The target is arsenate reductase from Flammeovirga, possibly a single domain of it.

Target sequence: MSLSITKRPVILYDSSCPKQSKFAKDVNLKIADLREIEVNACPISERLLVGILEKMRVKPSSVLINEKSPWYRCFSDDFNEMNDVVLVRTLVDFPSLLKTPIVILDEQVFVDPKEEYLPVEELAY

Starting nanobody, numbered sequentially along the chain: QVQLQESGGGLVQAGGSLRLSCAASGGTSSIQDMAWFRQAPGKAREFAAGIRLAGSYTDYEDSVKGRFTISRDNAKNTMYLQMNSLKPEDTAVYYCAARTGVVIGNPWREKYFEYWGKGTQVTVSS

Predicted starting complex, target first:
């Protein structure tokens, strides 16, 4: 069974970072029907995080974890030992631990990508 | 700015082995993924092998699977490609590539890579 992580393209971003806000705006211009999720204002969906983790083939702590989070030192030694249930709960409870921006498009997940790497066909009219 | 330098290319007889190295310098702590691409004469540059530095995930193009092994020495900031059982079809310029972002799904497309070496020639004679 081939599962999409989401039905619409999604960007998760941190609006407290001006570079991420600009990036989200620029991506919105290129991707039709983009759902924007500001991680400080909206609870991150556990289902979305589970979907991301199910596509990964390595421990997520090294690719999904924001080491600049004020909460990082509280958990840093434990990330590689957390099971997925605990990791998802931790990221929901402390969203700044999630590395952002994340773009989800066509069953691919792009963590902290360059805009030009995104697989866009044409800008929406 | 990350700079990549390939070495280890050369001439080898079919069935032989070579080990390619890609030394990374400048800003290297931000690199998340590295890969080898190759370009045979008259052909497009194509993915050969890739490595995600965190977690040591590796992937290979079907025609090299089982013969090539990609690896990384984090202490030396150097990626390697061990190429065994070489065939004339492996003749190409081999390029080292790197990026700072992570792509999950289909991660080894040429356009997803930010930094490139100049390439090293591998020639396999019959």
């Amino acid at each position: 069974m081939s599962l999409s992580i989401t039905k619409r393209p999604v960007i998760l971003y941190d609006s407290s970072c001006p570079k991420q806000s600009k990036f989200a705006k620029d991506v919105n211009l290129k991707i039709a029907d983009l759902r924007e999720i500001e991680v400080n204002a909206c609870p991150i969906s556990e289902r979305l995080l589970v979907g991301i983790l199910e596509k990964m083939r390595v421990k997520p702590s090294s690719v999904l974890i924001n080491e600049k989070s004020p909460w990082y030192r509280c958990f840093s030694d434990d990330f590689n030992e957390m099971n997925d249930v605990v990791l998802v709960r931790t990221l929901v409870d402390f969203p700044s631990l999630l590395k952002t921006p994340i773009v989800i498009l066509d069953e691919q997940v792009f963590v902290d990508p360059k805009e030009e790497y995104l697989p866009v066909e044409e800008l929406a009219y | 700015q990350v700079q990549l330098q390939e070495s280890g290319g050369g001439l080898v007889q079919a069935g032989g082995s070579l080990r390619l190295s890609c030394a990374a310098s400048g800003g290297t702590s931000s690199i998340q993924d590295m890969a080898w691409f190759r370009q045979a004469p008259g052909k497009a540059r194509e993915f050969a092998a890739g490595i995600r530095l965190a977690g040591s995930y590796t992937d290979y193009e079907d025609s090299v699977k089982g013969r090539f092994t990609i690896s990384r020495d984090n202490a030396k900031n150097t990626m390697y490609l061990q190429m065994n059982s070489l065939k004339p079809e492996d003749t190409a310029v081999y390029y080292c590539a790197a990026r700072t972002g992570v792509v999950i799904g289909n991660p080894w497309r040429e356009k997803y890579f930010e930094y490139w070496g100049k390439g090293t020639q591998v020639t396999v004679s019959s």

All structures and effects on binding described here come from a prediction model, not from laboratory measurement.

The first trial makes three changes to the nanobody: G55→N and Y57→N in CDR2, and F113→L in CDR3. Only Y57 has steady contacts, resting against the target's R57 and V58. Predicted binding is far weaker, and the starting sequence remains the working design. The variant has no reliable modelled placement, so losing the tyrosine ring is only one possible cause.

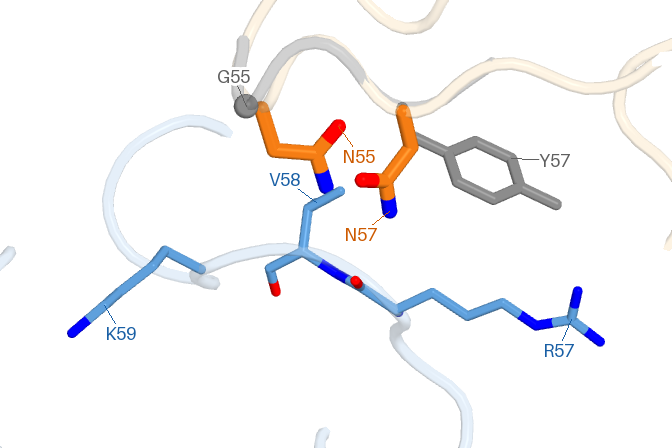
Y57→N and G55→N, laid onto the earlier pose near the target's R57, V58 and K59, with old side chains gray, new ones orange and target residues blue. These views use one predicted model apiece and draw its polar contacts as dashes; some don't hold up in repeat predictions, and the text doesn't count them.

Trial 2 tests G105→Q in CDR3, where glycine only grazes the target's E107 and Q108. Predicted binding is stronger, and the change is kept. Glutamine lies against the target's K55 and Q108 and hydrogen-bonds to the backbone of K55, while its own backbone bonds to Q108. This added reach probably outweighs the bond to Q108 that the binder's N106 loses.

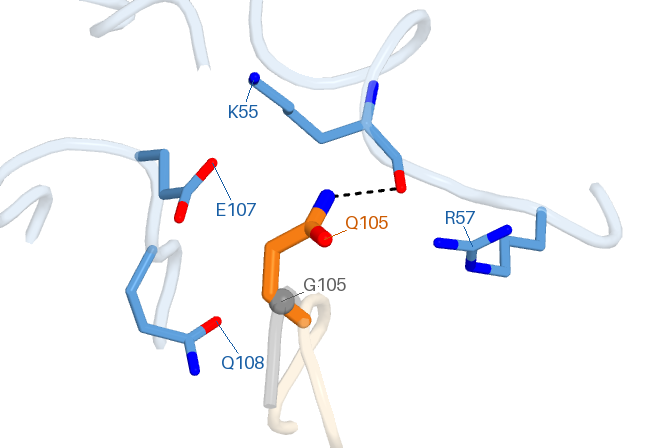
G105→Q with the target's K55, R57, E107 and Q108.

Trial 3 combines G55→S, I104→L and N106→S. Of the old residues, only I104 is engaged: it nestles against the target's K55, M56 and V109, pairs backbones with V109 and bonds to Q108. The result is far weaker predicted binding, and the changes are dropped. With no dependable pose, contacts cannot explain why.

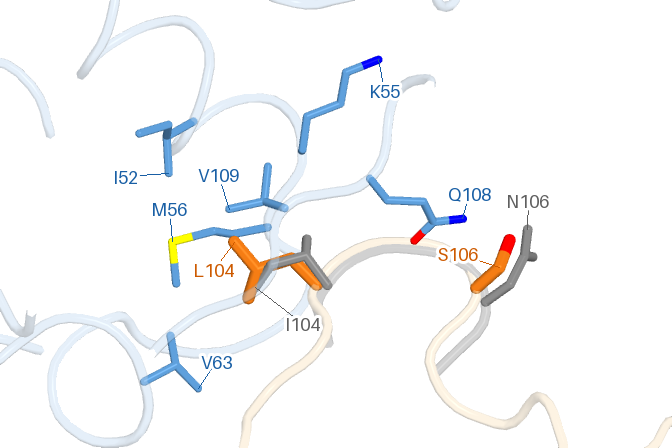
I104→L and N106→S with the target's I52, K55, M56, V63, Q108 and V109.

Trial 4 makes G55→S, G101→F and Q105→G. G55 has no steady partner, the backbone of G101 bonds to the target's Y117, and Q105 holds its contacts with K55 and Q108. Predicted binding is far stronger, making this the working design. F101 packs against the target's P113 and Y117, S55 brushes K59 and P60, and the binder's R109 and K111 gain salt bridges to the target's E122. An aromatic ring suits a proline and tyrosine surface and plausibly helps, although its effect is not isolated.

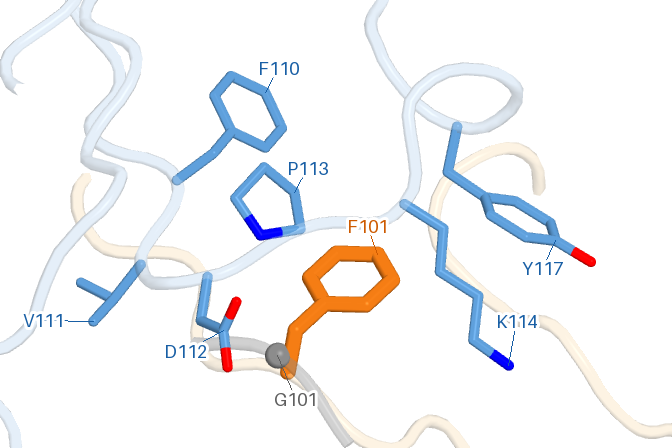
G101→F with the target's F110 through K114 and Y117.

In trial 5, I104→L is tested alone, at the site formed by the target's K55, M56 and V109. Predicted binding is essentially unchanged, so isoleucine stays. Leucine keeps the same packing and backbone pairing, suggesting that either hydrophobic shape fits here.

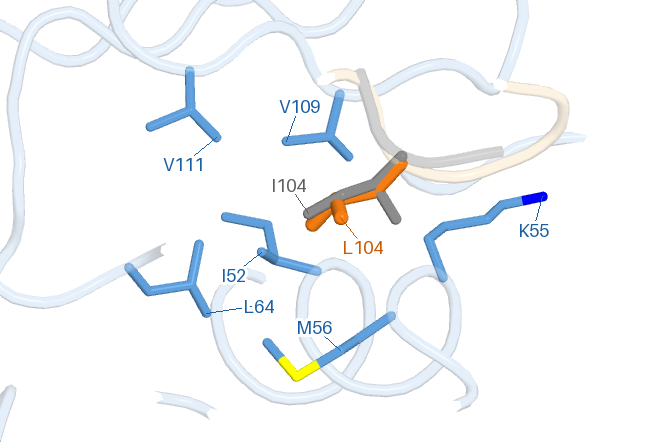
I104→L with the target's I52, K55, M56, L64, V109 and V111.

Trial 6 makes E114→V in CDR3. The glutamate lies against the target's K114 and Y117 and forms a salt bridge with the lysine. Predicted binding weakens, and E114 is retained. Valine still reaches Y117 but cannot pair with a positive charge, the likely cost. The binder's R109 also loses its bridge to E122.

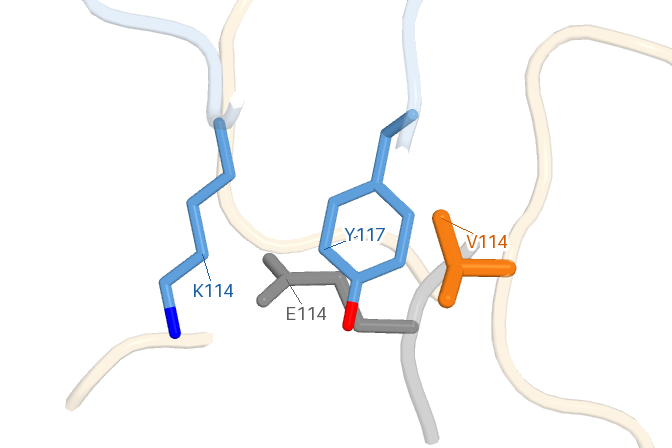
E114→V with the target's K114 and Y117.

Trial 7 brings together Y57→R, F101→Y and F113→M. Y57 rests on the target's V58, F101 on P113 and Y117, and F113 only skims Y117. The variant is set aside with weaker predicted binding. All these contacts survive, and the new arginine adds a bond to the backbone of the target's M56, so the contacts do not account for the decline.

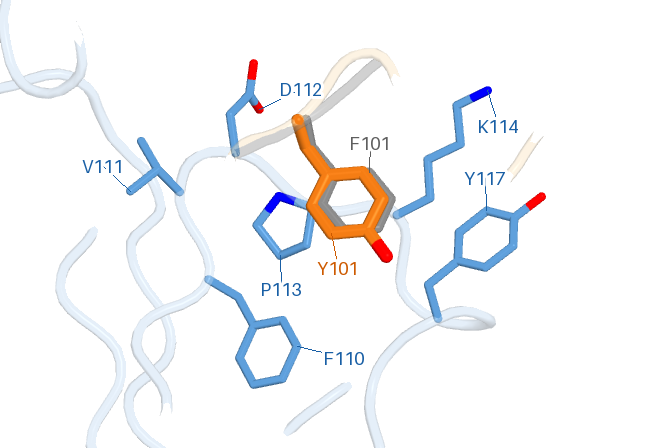
F101→Y with the target's F110 through K114 and Y117.

Trial 8 introduces F101→V, G105→R and R109→N. F101 covers the target's P113 and Y117, G105 grazes E107, and R109 pairs with E122. Predicted binding is far weaker, and the working design stands. No reliable pose emerges. Removing a ring, removing a salt bridge or crowding the loop could each contribute.

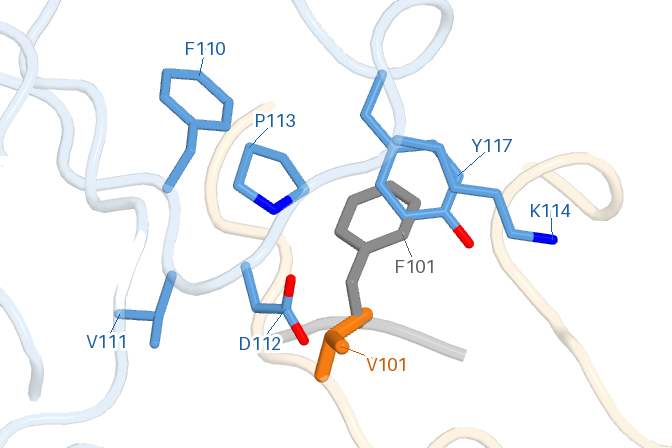
F101→V with the target's F110 through K114 and Y117.

Trial 9 isolates N106→S, at a residue whose backbone bonds to the target's Q108. Predicted binding holds level, and asparagine stays. Serine keeps the bond, as expected for a contact made by the main chain.

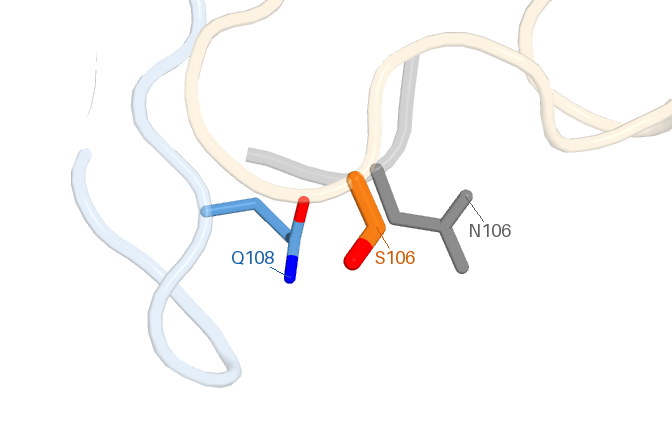
N106→S with the target's Q108.

Trial 10 combines S55→A, N106→H and F113→L. S55 lightly touches the target's K59 and P60, N106 bonds to Q108, and F113 skims Y117. Predicted binding is about the same, and nothing is carried forward. Alanine settles against P60 and histidine against Q108, while both salt bridges to E122 disappear. Either these effects offset each other or each matters little.

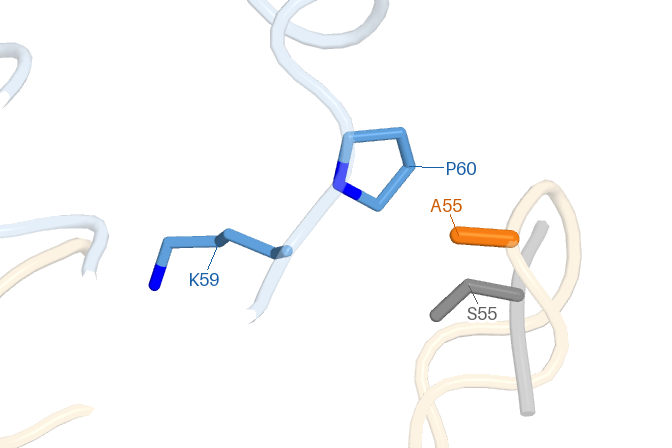
S55→A with the target's K59 and P60.

Trial 11 makes S55→G, G105→A and E114→R. The first two old residues sit lightly against the target, at K59 and P60 and at E107 respectively, while E114 pairs with its K114. Predicted binding becomes far weaker, so the changes are discarded. Position 55 loses contact, and A105 meets the target's K55 and Q108. Arginine keeps Y117 but puts a positive charge near K114, a plausible penalty that agrees with trial 6, though the other changes may contribute.

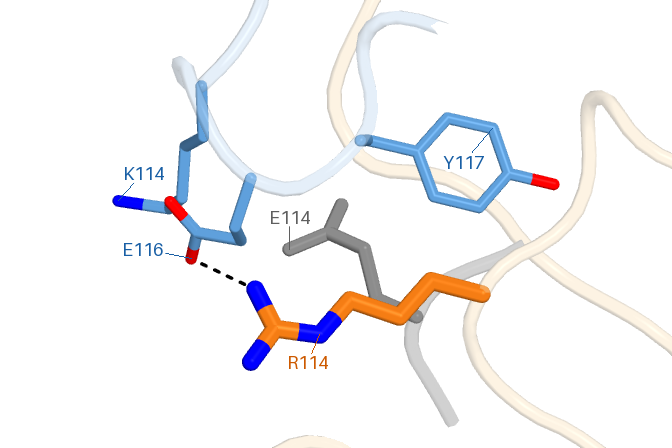
E114→R with the target's K114, E116 and Y117.

Trial 12 tests V102→I, N106→Y and Y112→I, all in CDR3. V102 packs against the target's V63 and V111 and pairs backbones with V111. N106 bonds to Q108, as does Y112, which also lies across F110 and P119. Far weaker predicted binding leaves the working design in place. Positions 102 and 106 keep their contacts, but I112 loses Q108 and the binder's K111 loses E122. The blame cannot be assigned to one change.

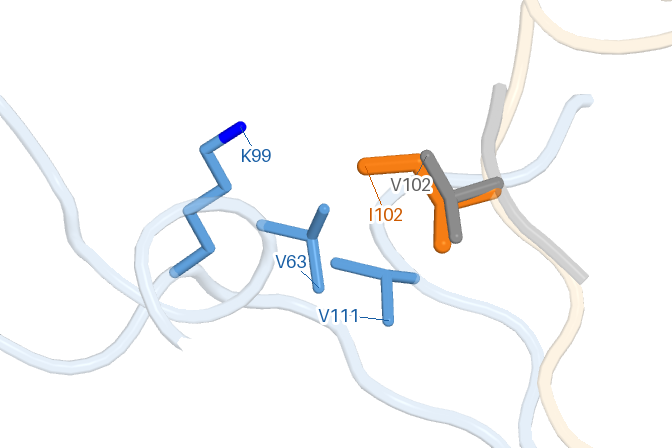
V102→I with the target's V63, K99 and V111.

Trial 13 takes Y112→I alone, replacing the ring that touches the target's Q108, F110 and P119. Predicted binding is weaker, and tyrosine stays. Isoleucine makes only glancing contacts, and both bridges to E122 are lost. Its branched side chain may fit this spot poorly.

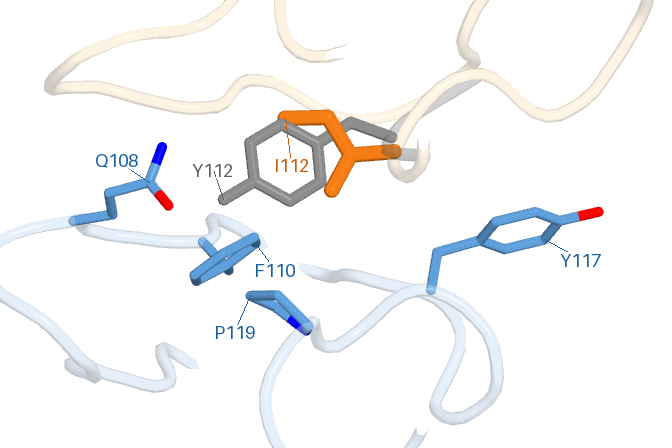
Y112→I with the target's Q108, F110, Y117 and P119.

Trial 14 combines I104→L, N106→S and Y112→A. I104 occupies the target's K55, M56 and V109 site, N106 bonds to Q108, and Y112 spans Q108, F110 and P119. Predicted binding is stronger, and all three changes enter the working design. L104 preserves its contacts, while S106 and A112 hardly touch the target. The bridges to E122 go, but the binder's V103 and G105 now engage Q108, and its Y57 reaches the target's R57. Since the first two changes were neutral singly, the small alanine may let the loop settle differently, or the three may act together.

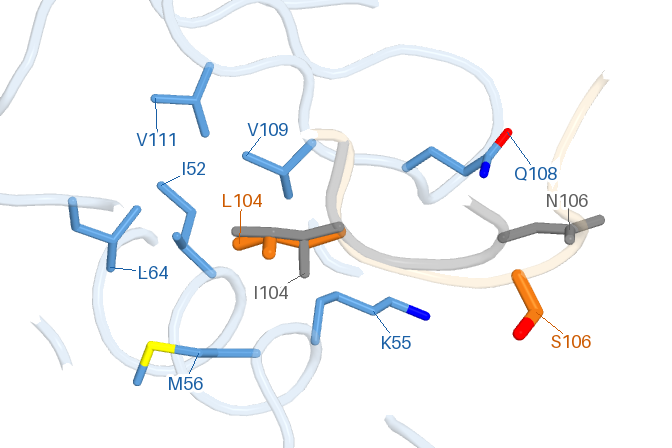
I104→L and N106→S with the target's I52, K55, M56, L64, Q108, V109 and V111.

Trial 15 makes Y57→L, G105→A and R109→G. Y57 rests on the target's R57 and V58, and G105 bonds to Q108. R109 now forms a salt bridge with the target's D106, bonds to Q108 and lies against P119. Predicted binding is far weaker, and the variant is dropped. L57 and A105 preserve the old contacts, whereas G109 keeps none, and the binder's P107 loses its backbone bond to Q108. Removing the arginine is the likeliest cause, though it is not tested alone.

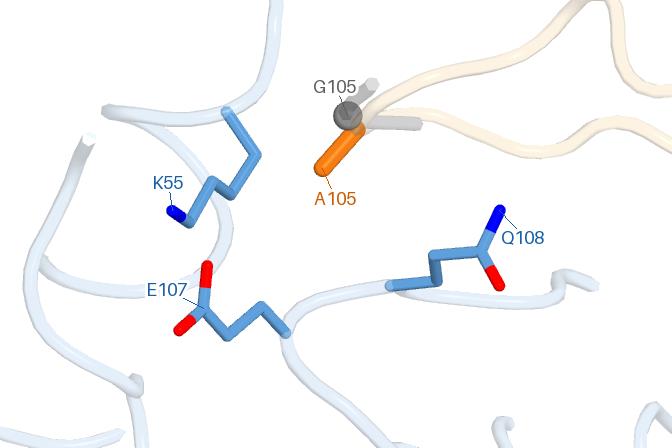
G105→A with the target's K55, E107 and Q108.

Trial 16 makes F101→Y, L104→I and S106→N. F101 sits on the target's P113 and Y117, L104 on K55, M56 and V109, and S106 just reaches Q108. Predicted binding is far weaker, so the working design is kept. Y101 and I104 retain their contacts and N106 packs against Q108, but the binder's V103, G105 and P107 all lose hold of that target residue. Positions 104 and 106 may matter more once A112 is present, or the added hydroxyl at 101 may be unfavorable, which would also fit trial 7.

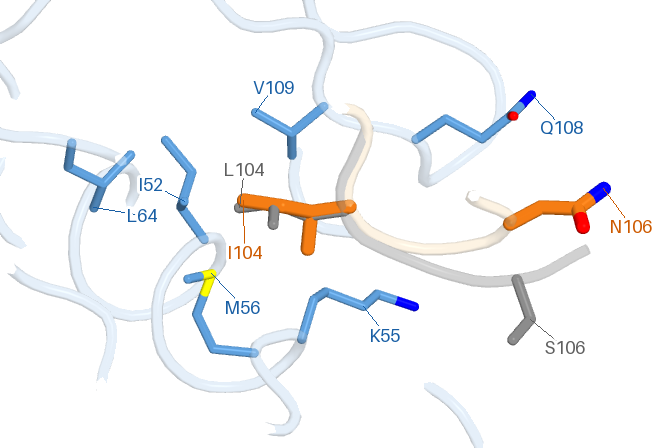
L104→I and S106→N with the target's I52, K55, M56, L64, Q108 and V109.

The best design overall comes from trial 14 and carries G55→S, G101→F, I104→L, N106→S and Y112→A. Its modelled interface is confident, and its predicted binding is far stronger than that of the starting nanobody.

Final sequence: QVQLQESGGGLVQAGGSLRLSCAASGGTSSIQDMAWFRQAPGKAREFAAGIRLASSYTDYEDSVKGRFTISRDNAKNTMYLQMNSLKPEDTAVYYCAARTFVVLGSPWREKAFEYWGKGTQVTVSS

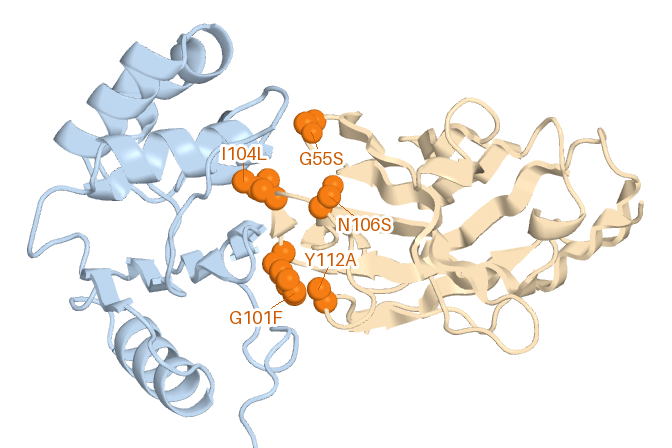
The final complex, with the target pale blue, the binder pale orange and side chains that differ from the start as orange spheres.

Against this target, the predictions favor a CDR3 that pairs its backbone with the strand containing V109 and V111 and presents hydrophobic side chains along it. The binder's F101 covers the target's P113 and Y117, V102 meets V63 and V111, V103 meets Q108 and F110, and L104 meets K55, M56 and V109. The backbones of G105 and P107 hold the target's Q108. Complementary charges flank this core, with the binder's R109 facing D106 and its E114 facing K114, while Y57 in CDR2 rests on the target's R57 and V58.

The predictions also favor alanine at binder position 112 when it accompanies L104 and S106. They argue against isoleucine at 112 and against losing the negative charge at 114. Replacing Y57, F101 or R109 always accompanies weaker predicted binding, although only in combination with other changes. Even conservative changes need testing in context, since I104→L and N106→S are each neutral alone but appear together in both a far weaker and a stronger predicted binder.